# Nanobody design against a Closterium rhodanese domain

The target was a rhodanese domain-containing protein from the Closterium peracerosum-strigosum-littorale complex.

Target sequence: MASFATVPPSEAKTLLEASHTFLDVRTEEEFAKSHVAGAVNVAVMTGDPHKGASEKRSDFLDIVKSKFKPDTPLVVSCGAGRRAAVAATDLVEAGFTKVVSLEGGLKAWKGEGYALVE

Starting nanobody, numbered sequentially rather than by an antibody scheme: QVQLQESGGGLVQAGGSLRLSCAASGRTDSIGIMGWFRQAPGTEREFVAAILWSIGLPYYADSVKGRFTISIDKAKNTVYLQMNSLKPEDTAVYYCAALVRPTRYRSQPYWGQGTQVTVSS

Predicted starting complex, target first:
């Protein structure tokens, strides 16, 4: 299976409660300000694309592979969904088999009233 | 707007097998996840298995992993739960559940009425 599904916040919450780990692909600075409890942060881009030029990090896959097995169930998220799609694409192409992306990112998560921590 | 009908429950001896089916009808074109939960007397309803409808990606509770297999037939709008190596602790009412997406950001749960599975020692 060489694709990933995109799921709304309520489905992502169900998956996290059942088996998935939340992978937050925003910058470390963004993550430190607020994040989903228990999330693991691995930035996929060199910076927030909304604040200036940024590039896909060459070490992203190496870092994720050092933390997770290819069959680890992951919910991938960023602020609005764009970086998560980049990350999820890289992960499935690299052989990760249980990847979903959070529709609308943490913006949608907050819009549904789900908790964030600092 | 979505109705779920379970079937396939019954009485079986430990070590045996059963296959549950859950057919969805109504507005099924926006199903996101379907799955199974179970509830034994005096307990809370617990997760058993789920499957992402779009790509057929399954998920299992640890207690059933390796023994149960969830699958779908999209043409019939049906989810199946193959239960092998059944144990008395699997005795419960099994409920089919669906998360259906009225919008791209929100899902709404629907539940079947349940089907009894009894595993005798």

All structures and binding effects described here were predicted by computation, not measured in a laboratory.

Step 1. The starting nanobody, the first working design, received Leu57Pro in CDR2 and Arg106Gln in CDR3. It had no reliable pose, so neither old residue had known contacts. Predicted binding deteriorated. The variant could not be placed confidently either, leaving the cause unknown, and it was dropped.

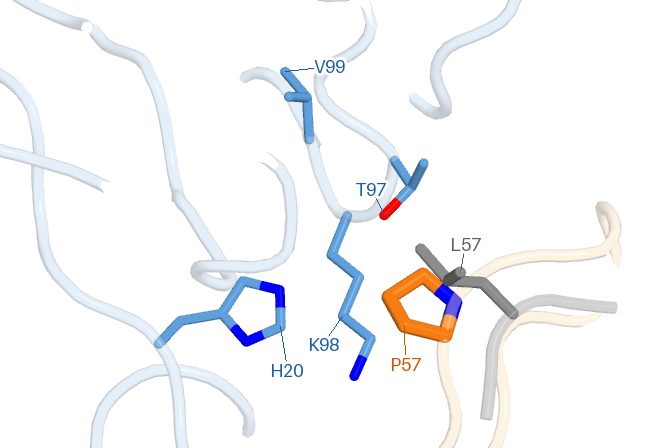
Leu57Pro near target His20, Thr97, Lys98 and Val99, with the old side chain gray, the new one orange and target residues blue. Only one of the repeated predictions is pictured each time, with dashes for its possible hydrogen bonds; the discussion ignores those that don't recur across predictions.

Step 2. Gly32Tyr in CDR1 added an aromatic ring, and Arg101Gly in CDR3 removed a positive charge, both at positions without established contacts. Versus the working design, the pair was predicted to bind worse. No dependable pose emerged to explain why, and neither substitution was kept.

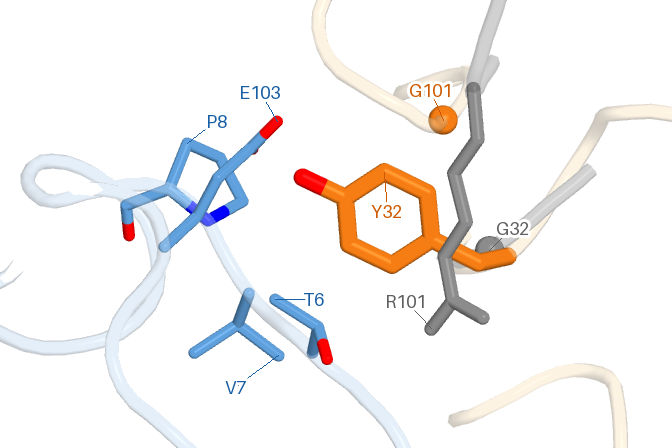
Gly32Tyr and Arg101Gly near target Thr6, Val7, Pro8 and Glu103, with the old binder overlaid on the new pose.

Step 3. Gly32Ser was combined with Tyr105His in CDR3, again with no known partners for the old residues. These substitutions were predicted to leave the nanobody a poorer binder. Its placement stayed uncertain, and it was set aside.

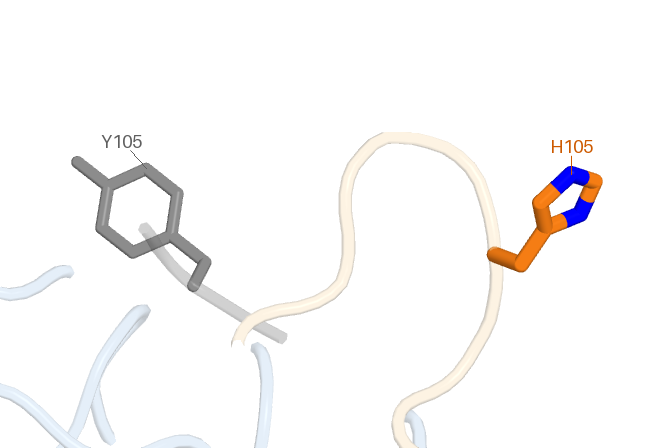
Tyr105His, with the old binder overlaid on the new pose and no target residue near enough to draw.

Step 4. Gly32Leu and the CDR3 substitution Ser107Gln enlarged two small residues whose contacts were unknown. As a result, computed affinity decreased. There was still no trustworthy interface to interpret, and the starting sequence remained the working design.

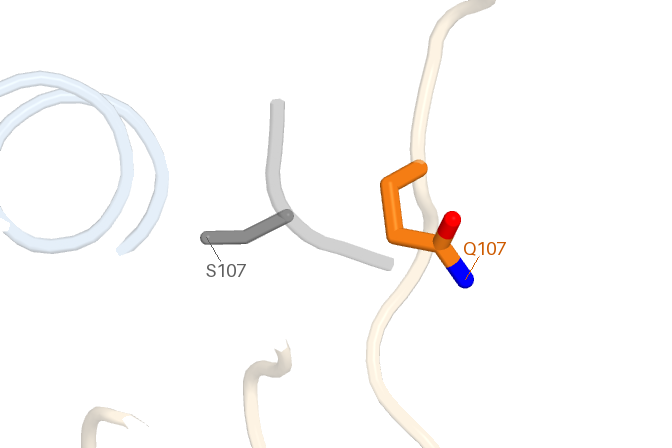
Ser107Gln, with the old binder overlaid on the new pose and no target residue within drawing range.

Step 5. Leu57Ile and Leu99Met, in CDR2 and CDR3, reshaped two hydrophobic side chains with no assigned contacts. With them, the nanobody was expected to bind more avidly. A confident pose appeared, with Ile57 against target Lys98 and Met99 against Ser10 and Glu11 of a target helix. Flexible methionine may have fitted that surface better than branched leucine, though the substitutions were not separated. Both were carried forward.

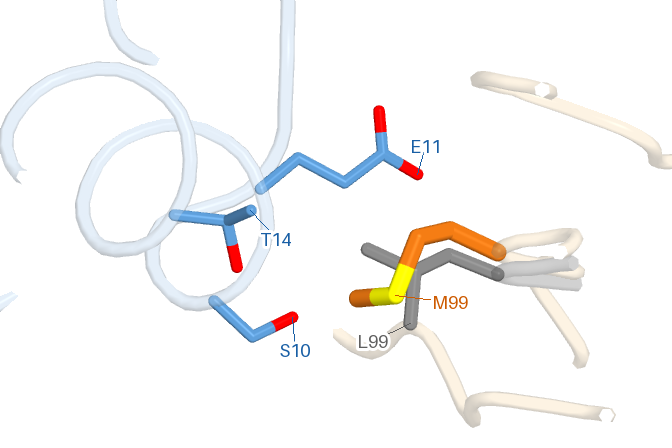
Leu99Met beside target Ser10, Glu11 and Thr14.

Step 6. Tyr59Ser in CDR2 was paired with Pro102Leu in CDR3. Tyr59 had rested on target His20, Pro73 and Lys98, while Pro102 had no lasting contact. Predicted binding improved, and both were kept. Ser59 hydrogen-bonded to target Ser19, and Leu102 found no steady partner. Binder Arg104 gained packing on target Glu103, as did binder Tyr105 on Pro9 and Glu112, while binder Pro58 lost its backbone hydrogen bond to target Lys98. The nanobody may have shifted to seat CDR3 more closely.

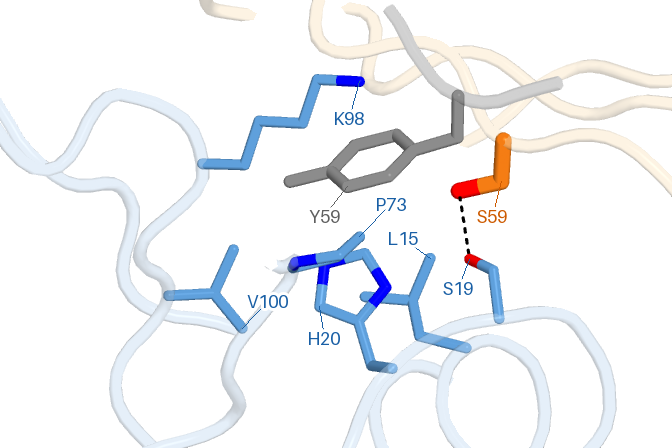
Tyr59Ser among target Ser19, His20, Pro73 and Lys98.

Step 7. Ile55Gly in CDR2 came with Arg101Tyr. Ile55 had lain against target Phe4 and Ala5, and Arg101 had packed on target Pro8 and Glu11, forming a salt bridge with the latter. Modelled binding of the target deteriorated sharply, and the pose became unreliable. Losing either the hydrophobic contact or the charge pair could have been responsible. The variant was discarded.

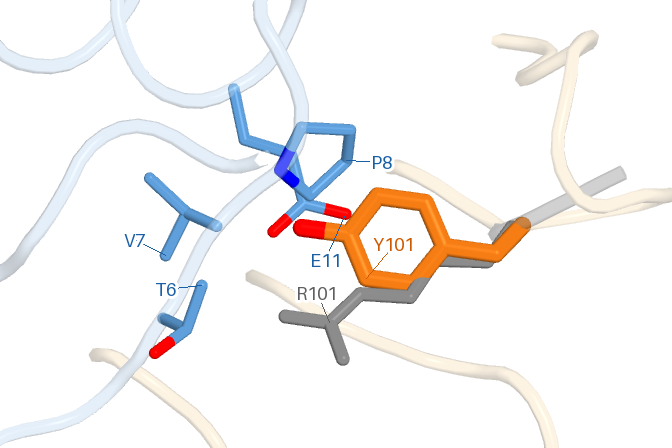
Arg101Tyr near target Thr6, Val7, Pro8 and Glu11, with the variant overlaid on the earlier pose.

Step 8. Arg101Asn was tried alone, replacing the same partner of target Pro8 and Glu11. Versus the working design, it was predicted to bind far worse, with no confident pose. Asparagine is short and neutral, so it probably supplied neither the reach nor the charge that the glutamate called for. Arg101 stayed.

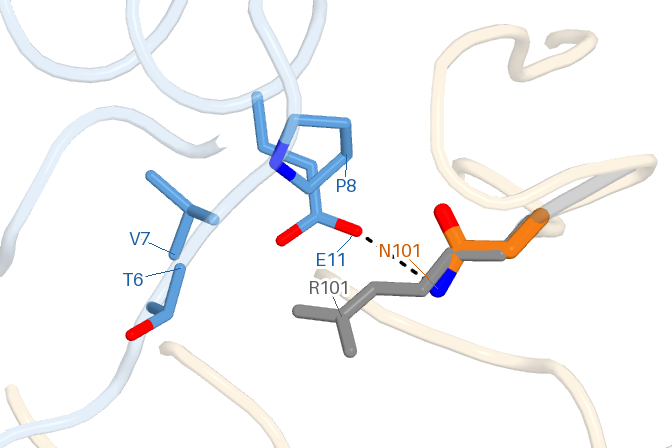
Arg101Asn near target Thr6, Val7, Pro8 and Glu11.

Step 9. Ile57Ser was combined with Pro109Arg in CDR3. Ile57 had packed on target Lys98, and Pro109 had no persistent contact. The pair was predicted to make the nanobody a better binder, and both were adopted. Ser57 only grazed target Thr97 and Lys98, while Arg109 hydrogen-bonded to target Thr14. Binder Pro58 regained its backbone bond to Lys98, binder Met99 extended to Thr14, and binder Arg101 bonded to the backbone of target Thr6. The added hydrogen bonds plausibly outweighed the lost packing, but neither substitution could be credited alone.

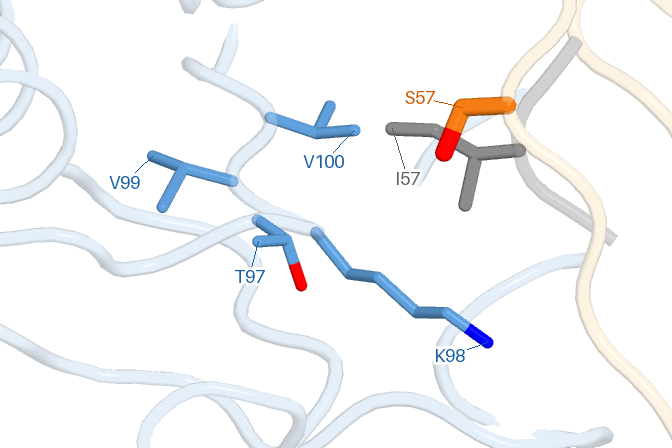
Ile57Ser beside target Thr97, Lys98, Val99 and Val100.

Step 10. Met99Leu and Tyr105Gly were made together. Met99 had covered target Ser10, Glu11 and Thr14, and Tyr105 had lain against target Pro9, Glu103, Ala108 and Glu112. Computed affinity decreased greatly, and the pair was rejected. Leu99 kept only Glu11 and Thr14. Gly105, through its backbone, and binder Ser107 hydrogen-bonded to Ser10, but binder Arg104 lost its packing and salt bridge with Glu103, and binder Pro58 its bond to target Lys98. Removing the ring's broad contact was a likely cause, although Leu99 may have contributed.

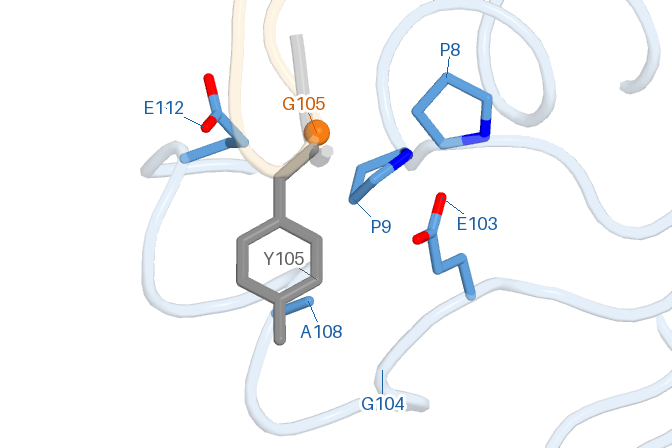
Tyr105Gly among target Pro9, Glu103, Ala108 and Glu112.

Step 11. Gly32Ala accompanied Ile55Leu. Gly32 had just brushed target Glu11, and Ile55 had packed on target Phe4 and Ala5. With these substitutions, the nanobody was expected to bind much less avidly, and it lost its defined pose. Position 32 may have lacked room for a side chain, or position 55 may have needed isoleucine's particular shape. Neither change was retained.

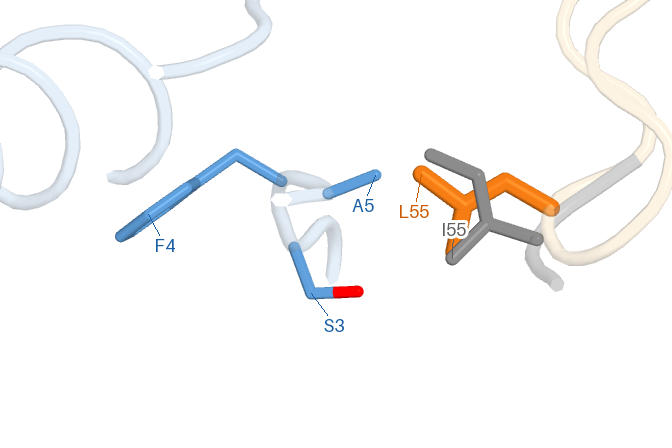
Ile55Leu beside target Ser3, Phe4 and Ala5.

Step 12. Ile33Tyr in CDR1 was paired with Leu52His in CDR2. Ile33 had sat against target Glu11 and Leu15, while Leu52 had lightly touched target Ala5, Val7, Leu15 and Val100. Predicted binding deteriorated severely, and no reliable pose remained. Rings with polar groups probably suited this largely hydrophobic patch poorly, though their effects could not be separated. The working design stood.

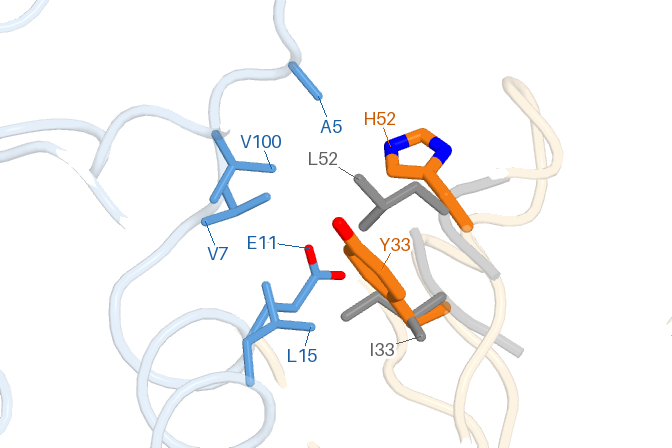
Ile33Tyr and Leu52His near target Ala5, Val7, Glu11, Leu15 and Val100.

Step 13. Ser57Tyr and Pro58Ile altered neighbouring CDR2 residues. Ser57 had skimmed target Thr97 and Lys98, and the Pro58 backbone had hydrogen-bonded to Lys98. Versus the working design, the variant was modelled to bind worse and was dropped. Tyr57 packed on target His20, Lys98 and Val100, and hydrogen-bonded to His20 and the Lys98 backbone. However, Ile58 hardly reached Lys98, and binder Arg101 lost its bond to target Thr6. The tyrosine's new contacts apparently did not offset these losses.

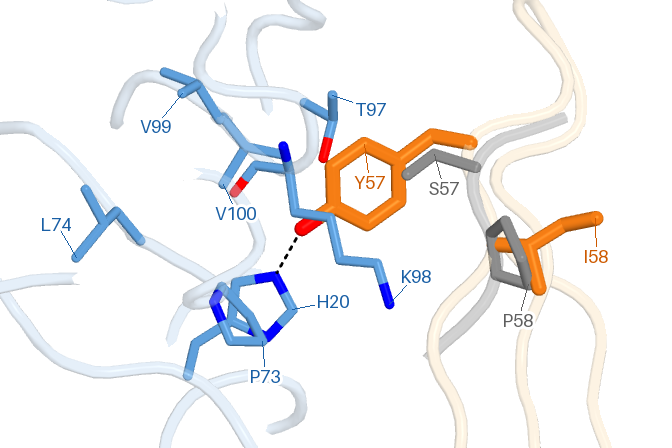
Ser57Tyr and Pro58Ile near target His20, Thr97, Lys98 and Val100.

Step 14. Leu52Val shortened the side chain that had loosely met target Ala5, Val7, Leu15 and Val100. This substitution was predicted to yield a better binder, and it entered the working design. Val52 packed against Leu15 and Val100, and binder Pro58 gained packing on target Lys98. A more compact hydrophobic residue probably let CDR2 settle closer.

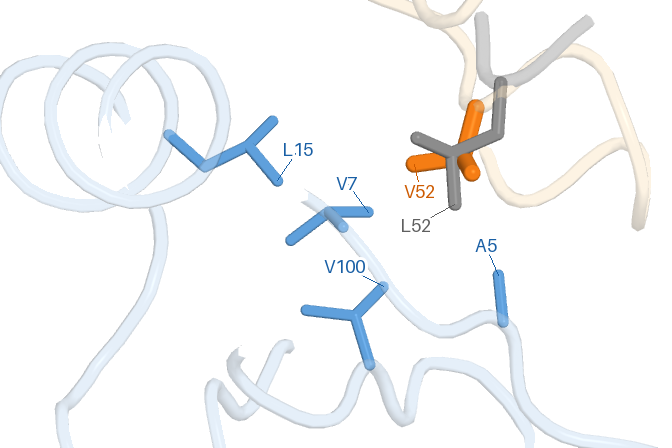
Leu52Val facing target Ala5, Val7, Leu15 and Val100.

Step 15. Ile33Tyr was tried with Arg101His. Ile33 had packed on target Glu11 and Leu15, and Arg101 had engaged target Pro8, the Thr6 backbone and, through its salt bridge, Glu11. As a result, computed affinity fell steeply, and the pose became uncertain. Shorter and mostly neutral, histidine probably failed to replace arginine, as asparagine had, so the effect of Tyr33 remained unresolved. Both were discarded.

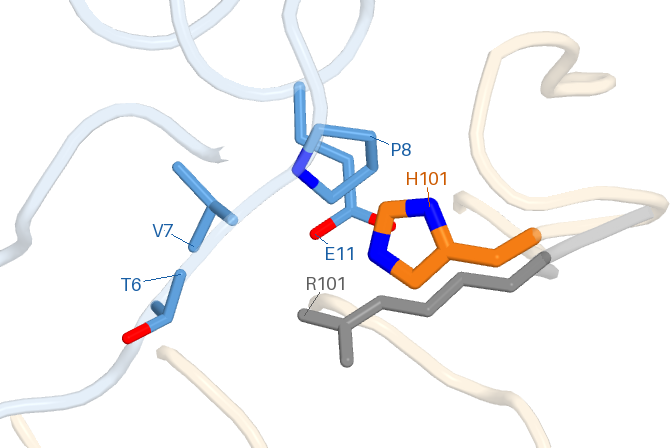
Arg101His near target Thr6, Val7, Pro8 and Glu11, with the variant overlaid on the earlier pose.

Step 16. Ser59Tyr restored the original residue in place of the serine bonded to target Ser19. With it, the nanobody was expected to bind less avidly. Tyr59 again rested on target His20, Pro73 and Lys98, but binder Val52 lost its packing on target Leu15 and Val100, and binder Pro58 its packing on Lys98. The bulky ring may have propped CDR2 away from the surface. Ser59 was retained.

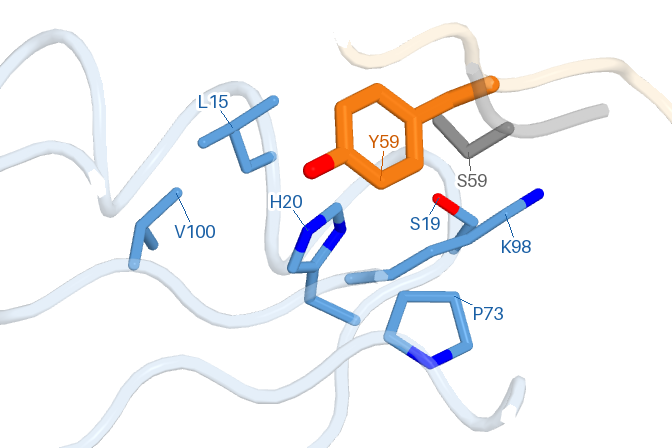
Ser59Tyr among target Leu15, Ser19, His20, Pro73, Lys98 and Val100.

Step 17. Pro58Ile was tried alone, at a residue that both packed on target Lys98 and bonded to it through the backbone. Predicted binding deteriorated, so Pro58 stayed. Ile58 preserved the hydrogen bond but not the packing, suggesting that proline's rigid ring fitted the lysine better. This substitution could therefore also have accounted for the decline in step 13.

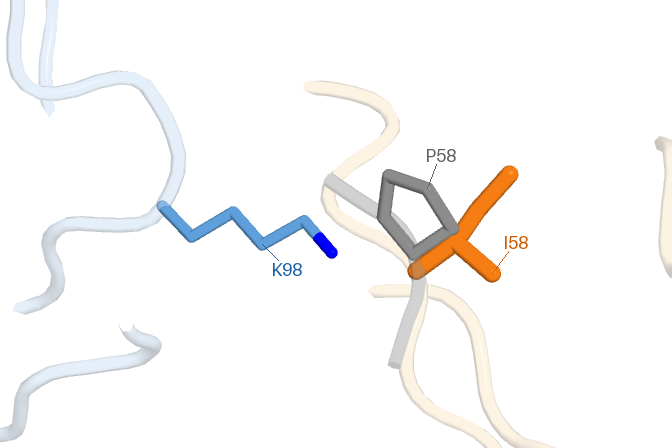
Pro58Ile beside target Lys98.

The best design came from step 14 and carried Leu52Val, Leu57Ser, Tyr59Ser, Leu99Met, Pro102Leu and Pro109Arg. It had a confident modelled interface and was predicted to bind far better than the starting nanobody.

Final sequence: QVQLQESGGGLVQAGGSLRLSCAASGRTDSIGIMGWFRQAPGTEREFVAAIVWSIGSPSYADSVKGRFTISIDKAKNTVYLQMNSLKPEDTAVYYCAAMVRLTRYRSQRYWGQGTQVTVSS

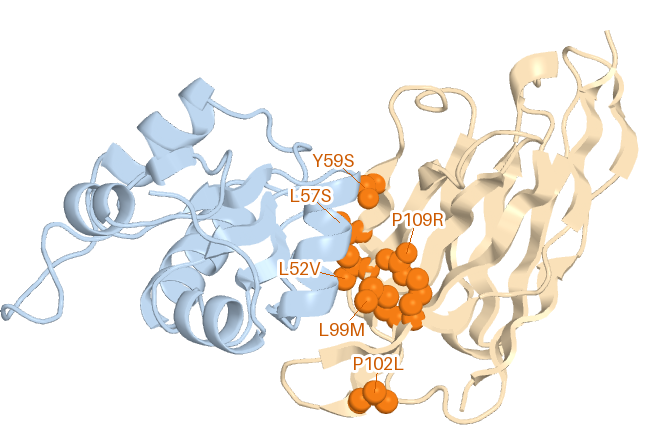
The final complex, with the target pale blue, the binder pale orange and side chains that differ from the start as orange spheres.

On the target helix around Glu11, the predictions favored a long, positive side chain at binder position 101, where arginine paired with Glu11 and reached Pro8 and Thr6. Binder Met99, Ser107 and Arg109 added packing and hydrogen bonds across target Ser10, Glu11 and Thr14. Nearby, the aromatic binder Tyr105 covered target Pro9, Glu103, Ala108 and Glu112, flanked by binder Arg104 on Glu103 and binder Arg106 in a salt bridge with Glu112.

Elsewhere the predictions favored compact residues: hydrophobic binder Val52 on target Leu15 and Val100, rigid binder Pro58 on target Lys98, and small, polar binder Ser59 at target Ser19. Binder Ile33 on target Glu11 and Leu15, Ile55 on target Phe4 and Ala5, and framework Phe47 on target Ala18 completed the interface.

Single substitutions argued against shortening and neutralizing binder Arg101, replacing Pro58 with isoleucine, or adding bulk at 52 or 59. Changes to binder Gly32, Ile33, Ile55 and Tyr105 also fared poorly in the predictions, but only in pairs, so the case for preserving each was less certain.